The target is a GntR family transcriptional regulator from Pseudomonadota, possibly a single domain of it.

Target sequence: MTAGIALQGSGIHAAPAPASLPQLDGNARLGELLPRDRKPLYAQFAHMLRRAITEGRLEAGAALPPERDLAAEYGVSRITIRKAIAELAEDGLLTRKQGAGTTVTRRIEQNFSRISSFSEEMTARGQLPSSAWILRAAGAVTPVEAMQLNLSPGAPVMRFHRVRIADDAPMAIEFSTVPSYCLSGIDDVSESLYAALALTGHRPVRALQRLRAVPFTGSQARLLRVEAGTPGLLIERCGFLRDGRPVEYTQSYYRGDTYDFVAELTDL

Starting nanobody, numbered sequentially along the chain: QVQLQESGGGLVQPGGSLRLSCAASGTTFRRNLVGWYRQAPGKERELVASILLPYSIEYAESVEGRFTISRDNVKNTLYLQMNSLKPEDTAMYYCRDNFNQSWGQGTQVTVSS

The two are predicted to dock like this:
């Protein structure tokens, strides 16, 4: 007998993505509009929708009901609903597709264990990266920069400070410093710092980075179109060449409401 | 070479208004941090207002609600609308393109009673 008891295949089932992603149920789930309040109705609706997204009551990928249905449900004009949705789309919380409706923007899952630039990550996701420039300047190294970049006091560096943007939505505030010997000049960097470094043979091949949770200041929140005190993810990276020289010190403030940083852990 | 040219300063009575302009050449103001600074006699130059993106504007506390910064990207010109002017607003006003670390020559604003 032992007869042929077939070995059971794997008992492990890959769970499919949840087929029942939360949908807006329609009735009073977002909150209540107050026509006599000082805030315009569109701002009230935008606030309710934002809270639902950030609190997880509307999950990534969830579809919103059509604008007509929302307008009817909340007793407001379609223009009011459209304006609120447009505001959240500009903030990067909603994604609109022509003829296909509006969904809660899927969170970006960035590989925390791989060296890549913001531009490379966004391009790989099919998004258009761009920048709003706070500062692009040469200068002398600060003590912190000197320590991180292993440079002597007074050594020349180049600094690149900017708001990083994907498909017109602000995503991160980035402060990068590199030794001046890594580039011909500050104009070498148009969009991607790593692309510019690669052209001179100074693209990092190894990095150490740290992640901290921080609340955004009022100024940071305005730059990122989030509320003051919104949780942010501060990533500090020190990048190294193959020969061990540090060539990048970057502090990046990512929106905590749009980013997940993911790492696969193994024993070996 | 970046050049910044301010205009619109002058003598005005308290409570009056002025509109400063800064025309830029050799750079574009679009998506650069640009702003207005002022320097009163014997004082350090201080930020008055700055703009990076349409929704990202900063004002000094002393001018908030009275001054409005704006930018015309087609004309490549930065503006400062100054209302309800006070004698303490008397200063040389400078346009700055922080991306290029460039300053204009300045325009004098004098508010006298």
């Amino acid at each position: 007998m032992t007869a042929g008891i077939a070995l059971q295949g794997s008992g492990i089932h890959a769970a499919p993505a949840p087929a029942s992603l939360p949908q807006l149920d329609g009735n009073a789930r977002l909150g209540e509009l107050l026509p006599r309040d000082r805030k315009p109705l569109y701002a009230q609706f935008a606030h309710m929708l934002r809270r639902a997204i950030t609190e997880g009551r509307l999950e990534a990928g969830a579809a919103l009901p059509p604008e007509r249905d929302l307008a009817a449900e909340y007793g407001v004009s379609r223009i009011t609903i459209r304006k609120a949705i447009a505001e959240l789309a500009e903030d990067g919380l909603l994604t609109r597709k022509q003829g296909a409706g509006t969904t809660v923007t899927r969170r970006i899952e960035q590989n925390f264990s791989r060296i890549s630039s913001f531009s490379e990550e966004m391009t790989a996701r099919g998004q258009l990266p761009s920048s709003a420039w706070i500062l692009r300047a040469a200068g002398a190294v600060t003590p912190v920069e000197a320590m991180q970049l292993n440079l002597s006091p007074g050594a020349p560096v180049m600094r690149f400070h900017r708001v990083r943007i994907a498909d017109d939505a602000p995503m991160a505030i980035e402060f990068s410093t590199v030794p001046s010997y890594c580039l011909s000049g500050i104009d070498d960097v148009s969009e991607s710092l790593y692309a510019a470094l690669a052209l001179t043979g100074h693209r990092p091949v190894r990095a150490l980075q740290r992640l901290r949770a921080v609340p955004f200041t009022g100024s940071q929140a305005r730059l990122l179109r989030v509320e003051a005190g919104t949780p942010g993810l501060l990533i500090e990276r020190c990048g190294f060449l193959r020969d061990g020289r540090p060539v990048e010190y970057t502090q990046s403030y990512y929106r905590g409401d749009t980013y997940d940083f993911v790492a696969e852990l193994t024993d070996l | 070479q970046v050049q910044l040219q301010e205009s619109g300063g002058g003598l005005v009575q308290p409570g009056g208004s002025l509109r400063l302009s800064c025309a830029a050449s050799g750079t574009t103001f679009r998506r650069n941090l640009v702003g207005w600074y002022r320097q009163a006699p014997g004082k350090e130059r201080e930020l008055v207002a700055s703009i990076l993106l349409p929704y990202s504007i900063e004002y000094a506390e002393s001018v908030e609600g009275r001054f409005t910064i704006s930018r015309d990207n087609v004309k490549n010109t930065l503006y400062l609308q100054m209302n309800s002017l006070k004698p303490e607003d008397t200063a040389m006003y400078y346009c700055r393109d922080n991306f290029n670390q460039s300053w204009g020559q300045g325009t004098q604003v004098t508010v006298s009673s």

Every structure and every effect on binding here is a computed prediction, not a measurement.

## Round 1

The nanobody takes p.Leu33Met, p.Leu53Arg and p.Asn98Asp. In CDR1, Leu33 pairs backbones with the target's Trp133 and rests on Ile134. Leu53 in CDR2 touches target Ala132, and Asn98 in CDR3 hydrogen-bonds to the Ile134 backbone.

These swaps are predicted to leave a much weaker binder, so the starting design stays the baseline. No reliable pose emerges. New charges may sit poorly against this largely nonpolar stretch of strand.

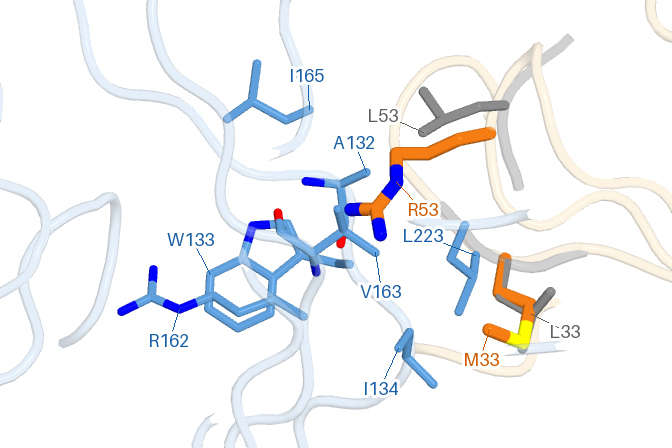
Binder swaps p.Leu53Arg and p.Leu33Met near target Ala132, Trp133 and Ile134, with old side chains gray, new ones orange and target residues blue. Dashes in these pictures mark polar contacts in a single prediction; the description keeps to bonds found in a majority of the models.

## Round 2

The swap is p.Phe99Asn, in CDR3, where the phenyl ring lies against the target's Trp133 and Arg136.

In its presence, predicted binding appears sharply diminished, and the baseline holds. The complex becomes uncertain, perhaps because asparagine is too short to replace that packing.

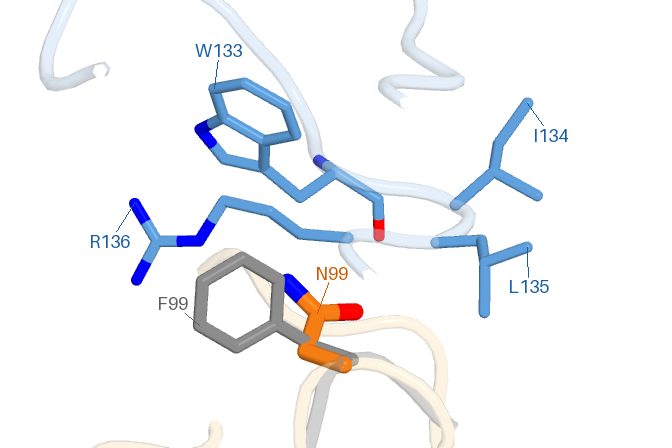
Binder p.Phe99Asn near target Trp133 and Arg136.

## Round 3

Next come p.Arg31His and p.Leu53Asp. Arg31 in CDR1 hydrogen-bonds to the target's Ser130, pairs backbones with Trp133 and forms a salt bridge with Asp168. Both old residues touch target Ala132.

In terms of predicted binding, the pair is a large step backward and is dropped. Without a dependable pose, the cause is a guess: histidine lacks arginine's reach and steady charge, and aspartate suits a nonpolar contact poorly.

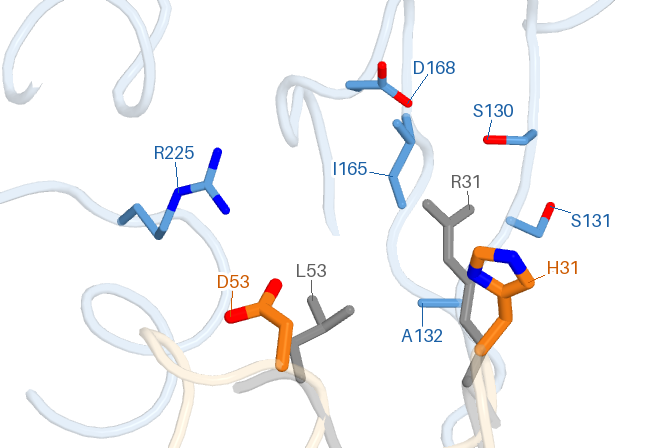
Binder p.Arg31His and p.Leu53Asp near target Ser130, Ala132 and Asp168.

## Round 4

With p.Leu33Arg, the leucine resting on the target's Ile134 and backbone-bonded to Trp133 changes alone.

Swapping in arginine is expected to leave a far weaker binder, so leucine stays. The nanobody cannot be placed with confidence. A long, charged side chain probably fits badly beside Ile134 and may disturb the backbone pairing.

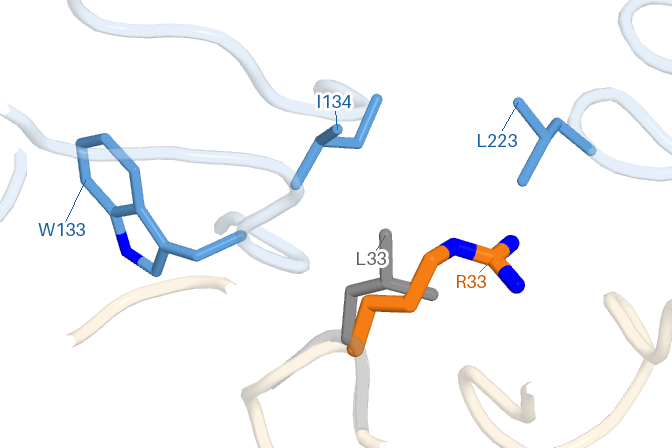
Binder p.Leu33Arg near target Trp133 and Ile134.

## Round 5

This round combines p.Tyr55Trp, p.Phe99Tyr and p.Asn100Gln. Tyr55 in CDR2 leans on the target's loop residue Arg225, Phe99 covers target Trp133 and Arg136, and Asn100 has no lasting contact.

With all three, modelled binding appears greatly enhanced, and this becomes the baseline. Trp55 keeps the Arg225 contact, reaches target Pro170 and hydrogen-bonds to the backbone of Leu223. Tyr99 retains its packing and adds a hydrogen bond to Arg136, which Gln100 only grazes. The broader ring and added hydrogen bonds plausibly help, though their shares cannot be separated here.

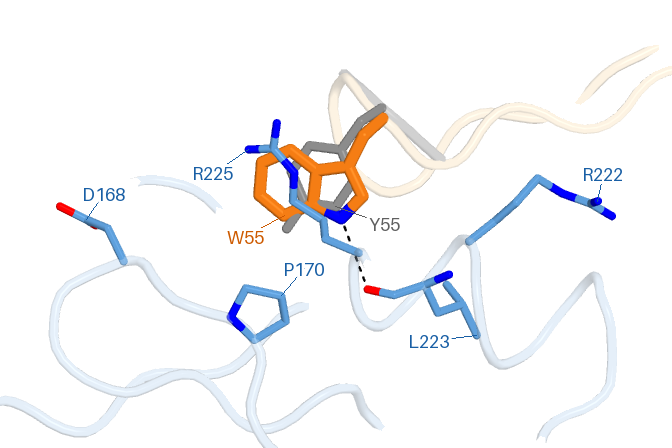
Binder p.Tyr55Trp near target Pro170, Leu223 and Arg225.

## Round 6

The swaps are p.Arg31Lys, p.Glu58Gln and p.Gln100Tyr. Arg31 bridges to the target's Asp168 and by now also touches Ile165. Glu58 in CDR2 forms a salt bridge with target Arg222, on a helix, while Gln100 brushes Arg136.

For predicted binding, the set is a step backward, and the baseline stands. Lys31 keeps the Ser130, Ala132 and Trp133 contacts but loses Ile165 and Asp168. Gln58 has no steady partner, and Tyr100 still only brushes Arg136. Losing both salt bridges is the likely cost.

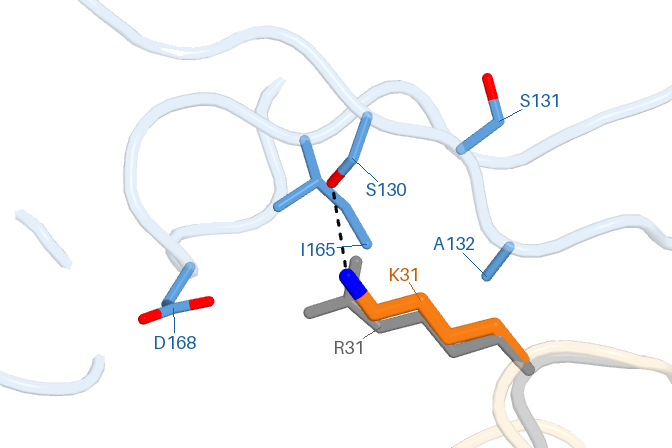
Binder p.Arg31Lys near target Ser130, Ile165 and Asp168.

## Round 7

Here p.Arg31Leu and p.Asn32Ser in CDR1 join p.Leu52Tyr in CDR2. Arg31 links the target's Ser130 and Asp168, Asn32 skims Trp133, and Leu52 sits against Ala132.

The swaps should leave a much weaker binder, by prediction, and are discarded. No convincing pose remains. Leucine cannot make arginine's polar side-chain bonds, and tyrosine may crowd Ala132.

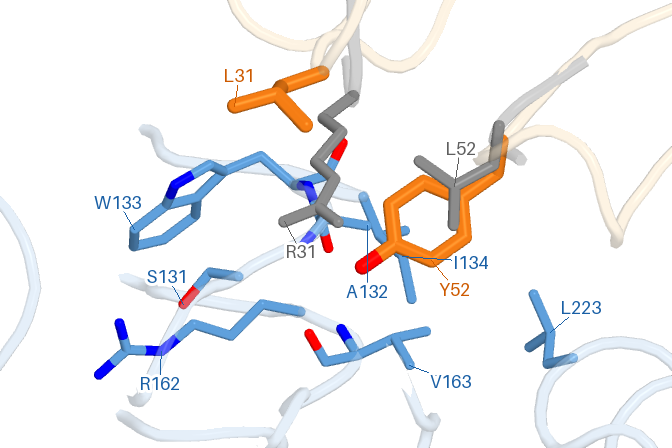
Binder p.Arg31Leu and p.Leu52Tyr near target Ala132, Trp133 and Leu223.

## Round 8

The single swap p.Tyr99Lys replaces a ring that lies on the target's Trp133 and Arg136 and hydrogen-bonds to the latter.

With lysine, computed binding appears enhanced, giving a new baseline. Lys99 touches both residues and forms a backbone-to-backbone bond with Arg136, despite their like charges. Binder Leu53 gains target Val163 and Ile165, and binder Gln101 gains Leu135. Lysine's long hydrocarbon stem may stand in for the ring while letting the nanobody settle more snugly.

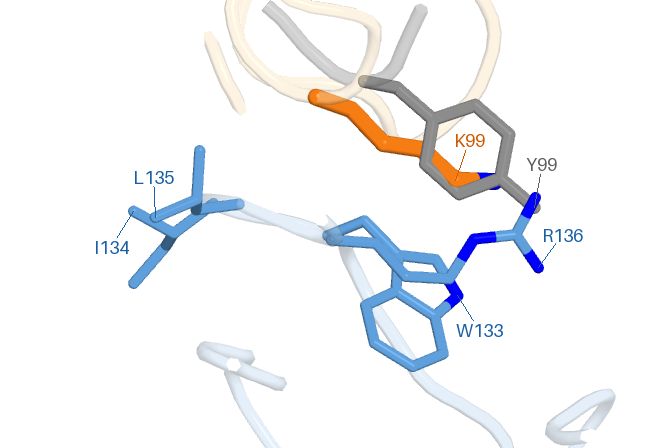
Binder p.Tyr99Lys near target Trp133 and Arg136.

## Round 9

Two leucines change, through p.Leu33Ile and p.Leu52Phe. Leu33 meets the target's Trp133 and Ile134, and Leu52 lies against Ala132 and Leu223.

In predicted binding, this is a long step back, and neither swap is kept. The pose is unresolved. Both replacements are hydrophobic, so shape is the likelier problem, from branching near the backbone at 33 or bulk at 52.

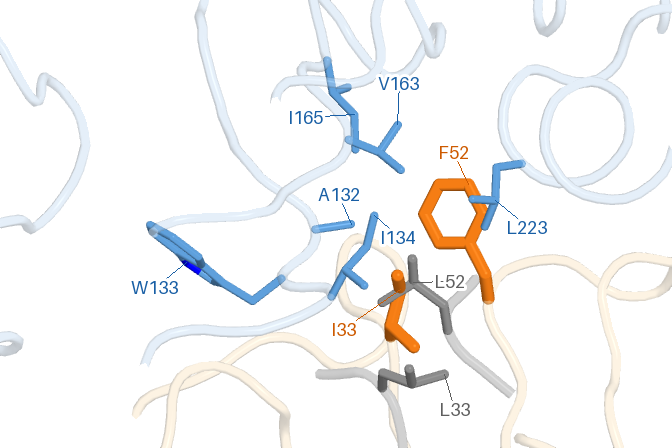
Binder p.Leu52Phe and p.Leu33Ile near target Ala132, Ile134 and Leu223.

## Round 10

This variant carries p.Trp55Tyr, p.Asn98Gln and p.Lys99Tyr. Trp55 contacts the target's Pro170, Leu223 and Arg225, Asn98 bonds to the Ile134 backbone, and Lys99 spans Trp133 and Arg136.

Swapping these in is predicted to leave a far weaker binder, so the baseline is unchanged. No trustworthy pose is found. Tyr99 has been tolerated before, which casts more suspicion on the smaller ring at 55 or the longer amide at 98.

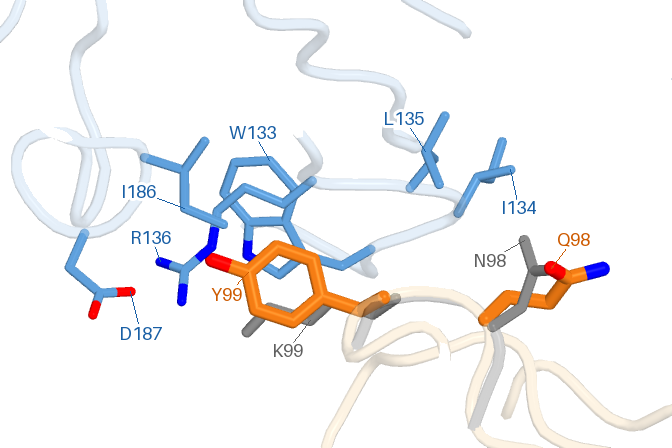
Binder p.Lys99Tyr and p.Asn98Gln near target Trp133, Ile134 and Arg136.

## Round 11

Now p.Asn32Tyr accompanies p.Trp55Tyr. Asn32 makes only glancing contact with the target's Trp133, while Trp55 rests on Pro170 and Arg225 and bonds to the Leu223 backbone.

In their presence, modelled binding appears severely diminished, and both are set aside. The placement is again uncertain. Tyrosine at 55 is shared with the previous round, though added bulk at 32 could also matter.

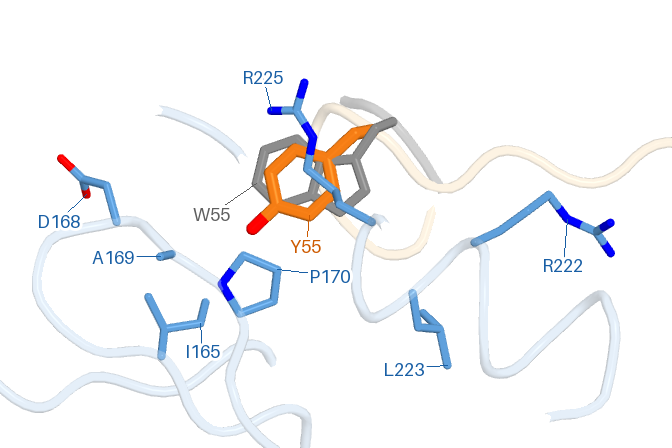
Binder p.Trp55Tyr near target Pro170, Leu223 and Arg225.

## Round 12

Both p.Leu53Phe and p.Ser56Ala fall in CDR2. Leu53 covers the target's Ala132, Val163 and Ile165, and Ser56 touches Leu223.

In terms of predicted binding, the pair is an improvement and becomes the baseline. Both new residues keep the same partners. Binder Trp55 leaves Pro170 and moves its hydrogen bond from the Leu223 backbone to that of Arg222, while Lys99 loses its backbone bond to Arg136. The contacts alone don't explain the gain, though a larger ring and a lost hydroxyl may each suit these nonpolar surfaces.

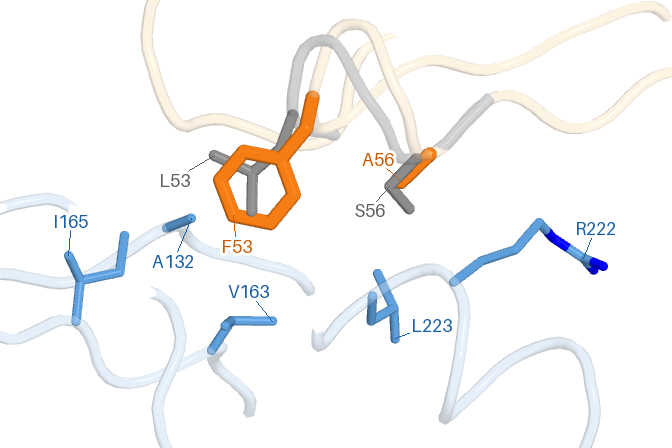
Binder p.Leu53Phe and p.Ser56Ala near target Ala132, Val163, Ile165 and Leu223.

## Round 13

The swaps are p.Phe53Val and p.Lys99Gly. Phe53 lies across the target's Ala132, Val163 and Ile165, and Lys99 across Trp133 and Arg136.

They are expected to leave a weaker binder and are not carried forward. Val53 hardly reaches Ala132, and Gly99 offers only a backbone bond to Arg136. The nanobody shifts: its Arg31 loses target Ala132, Ile165 and Asp168, its Asn32 bonds to Arg136, and its Trp55 regains Pro170 and the Leu223 backbone. These gains apparently do not offset the lost packing and salt bridge.

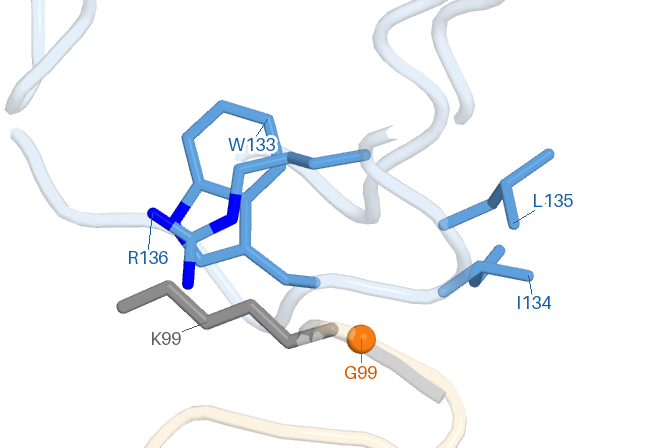
Binder p.Lys99Gly near target Trp133 and Arg136.

## Round 14

This time p.Trp55Tyr comes alone. Trp55 leans on the target's Arg225 and hydrogen-bonds to the Arg222 backbone.

With tyrosine, predicted binding appears greatly diminished, so tryptophan stays. No credible pose survives. Tyrosine probably cannot match the indole's combination of a broad face and a well-placed hydrogen-bond donor, which suggests Trp55 contributed to the gain in round 5.

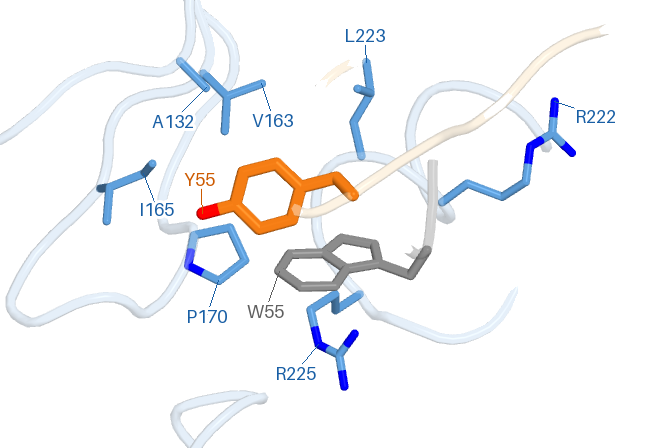
Binder p.Trp55Tyr near target Arg222, Leu223 and Arg225.

## Round 15

The nanobody takes p.Leu52Ile and p.Asn98Tyr. Leu52 touches the target's Ala132, and Asn98 bonds to the Ile134 backbone.

For computed binding, this is a step backward, and the baseline remains. Ile52 keeps Ala132. Tyr98 gives up Ile134 to lie on Trp133 and Arg136, pairing backbones with the latter, and binder Lys99 loses Trp133. Binder Arg31 trades its Trp133 backbone bond and Asp168 salt bridge for a bond to the Ser131 backbone, while Asn32 takes up Trp133. The new ring may displace a better arrangement along the strand.

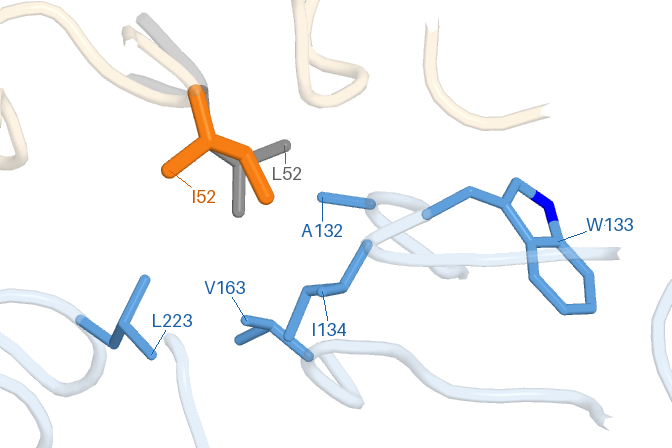
Binder p.Leu52Ile near target Ala132 and Leu223.

## What the target wants

The best design comes from round 12. It carries p.Leu53Phe, p.Tyr55Trp, p.Ser56Ala, p.Phe99Lys and p.Asn100Gln, and is predicted to bind far better than the start, with a confidently modelled interface.

Final sequence: QVQLQESGGGLVQPGGSLRLSCAASGTTFRRNLVGWYRQAPGKERELVASILFPWAIEYAESVEGRFTISRDNVKNTLYLQMNSLKPEDTAMYYCRDNKQQSWGQGTQVTVSS

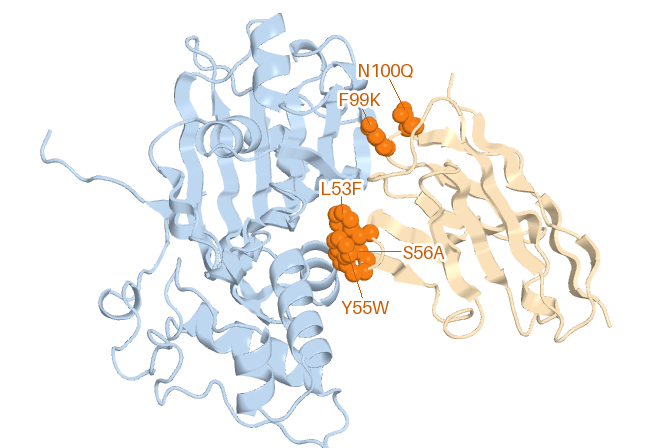
The whole final complex, with the target pale blue, the binder pale orange and side chains that differ from the start as orange spheres.

Along the target strand from Ser130 to Ala137, the predictions favor backbone pairing to Trp133 from binder Arg31 and Leu33, and a short amide at 98 for the Ile134 backbone. Position 99 does best with a long side chain over Trp133 and Arg136, and lysine outdoes tyrosine there.

On the target's nonpolar surface of Ala132, Val163, Ile165 and Leu223, they favor binder Leu52, Phe53 and Ala56, although the last two are only tried together. Beside target Arg225, they strongly favor tryptophan at 55. The best design also keeps two salt bridges, from binder Arg31 to target Asp168 and from binder Glu58 to target Arg222.

The predictions disfavor arginine at binder position 33, asparagine at 99 and tyrosine at 55, each tested alone. Combined swaps also argue, less firmly, against a charged or small residue at 53, an aromatic ring at 52, replacing Asn98 and breaking the salt bridges.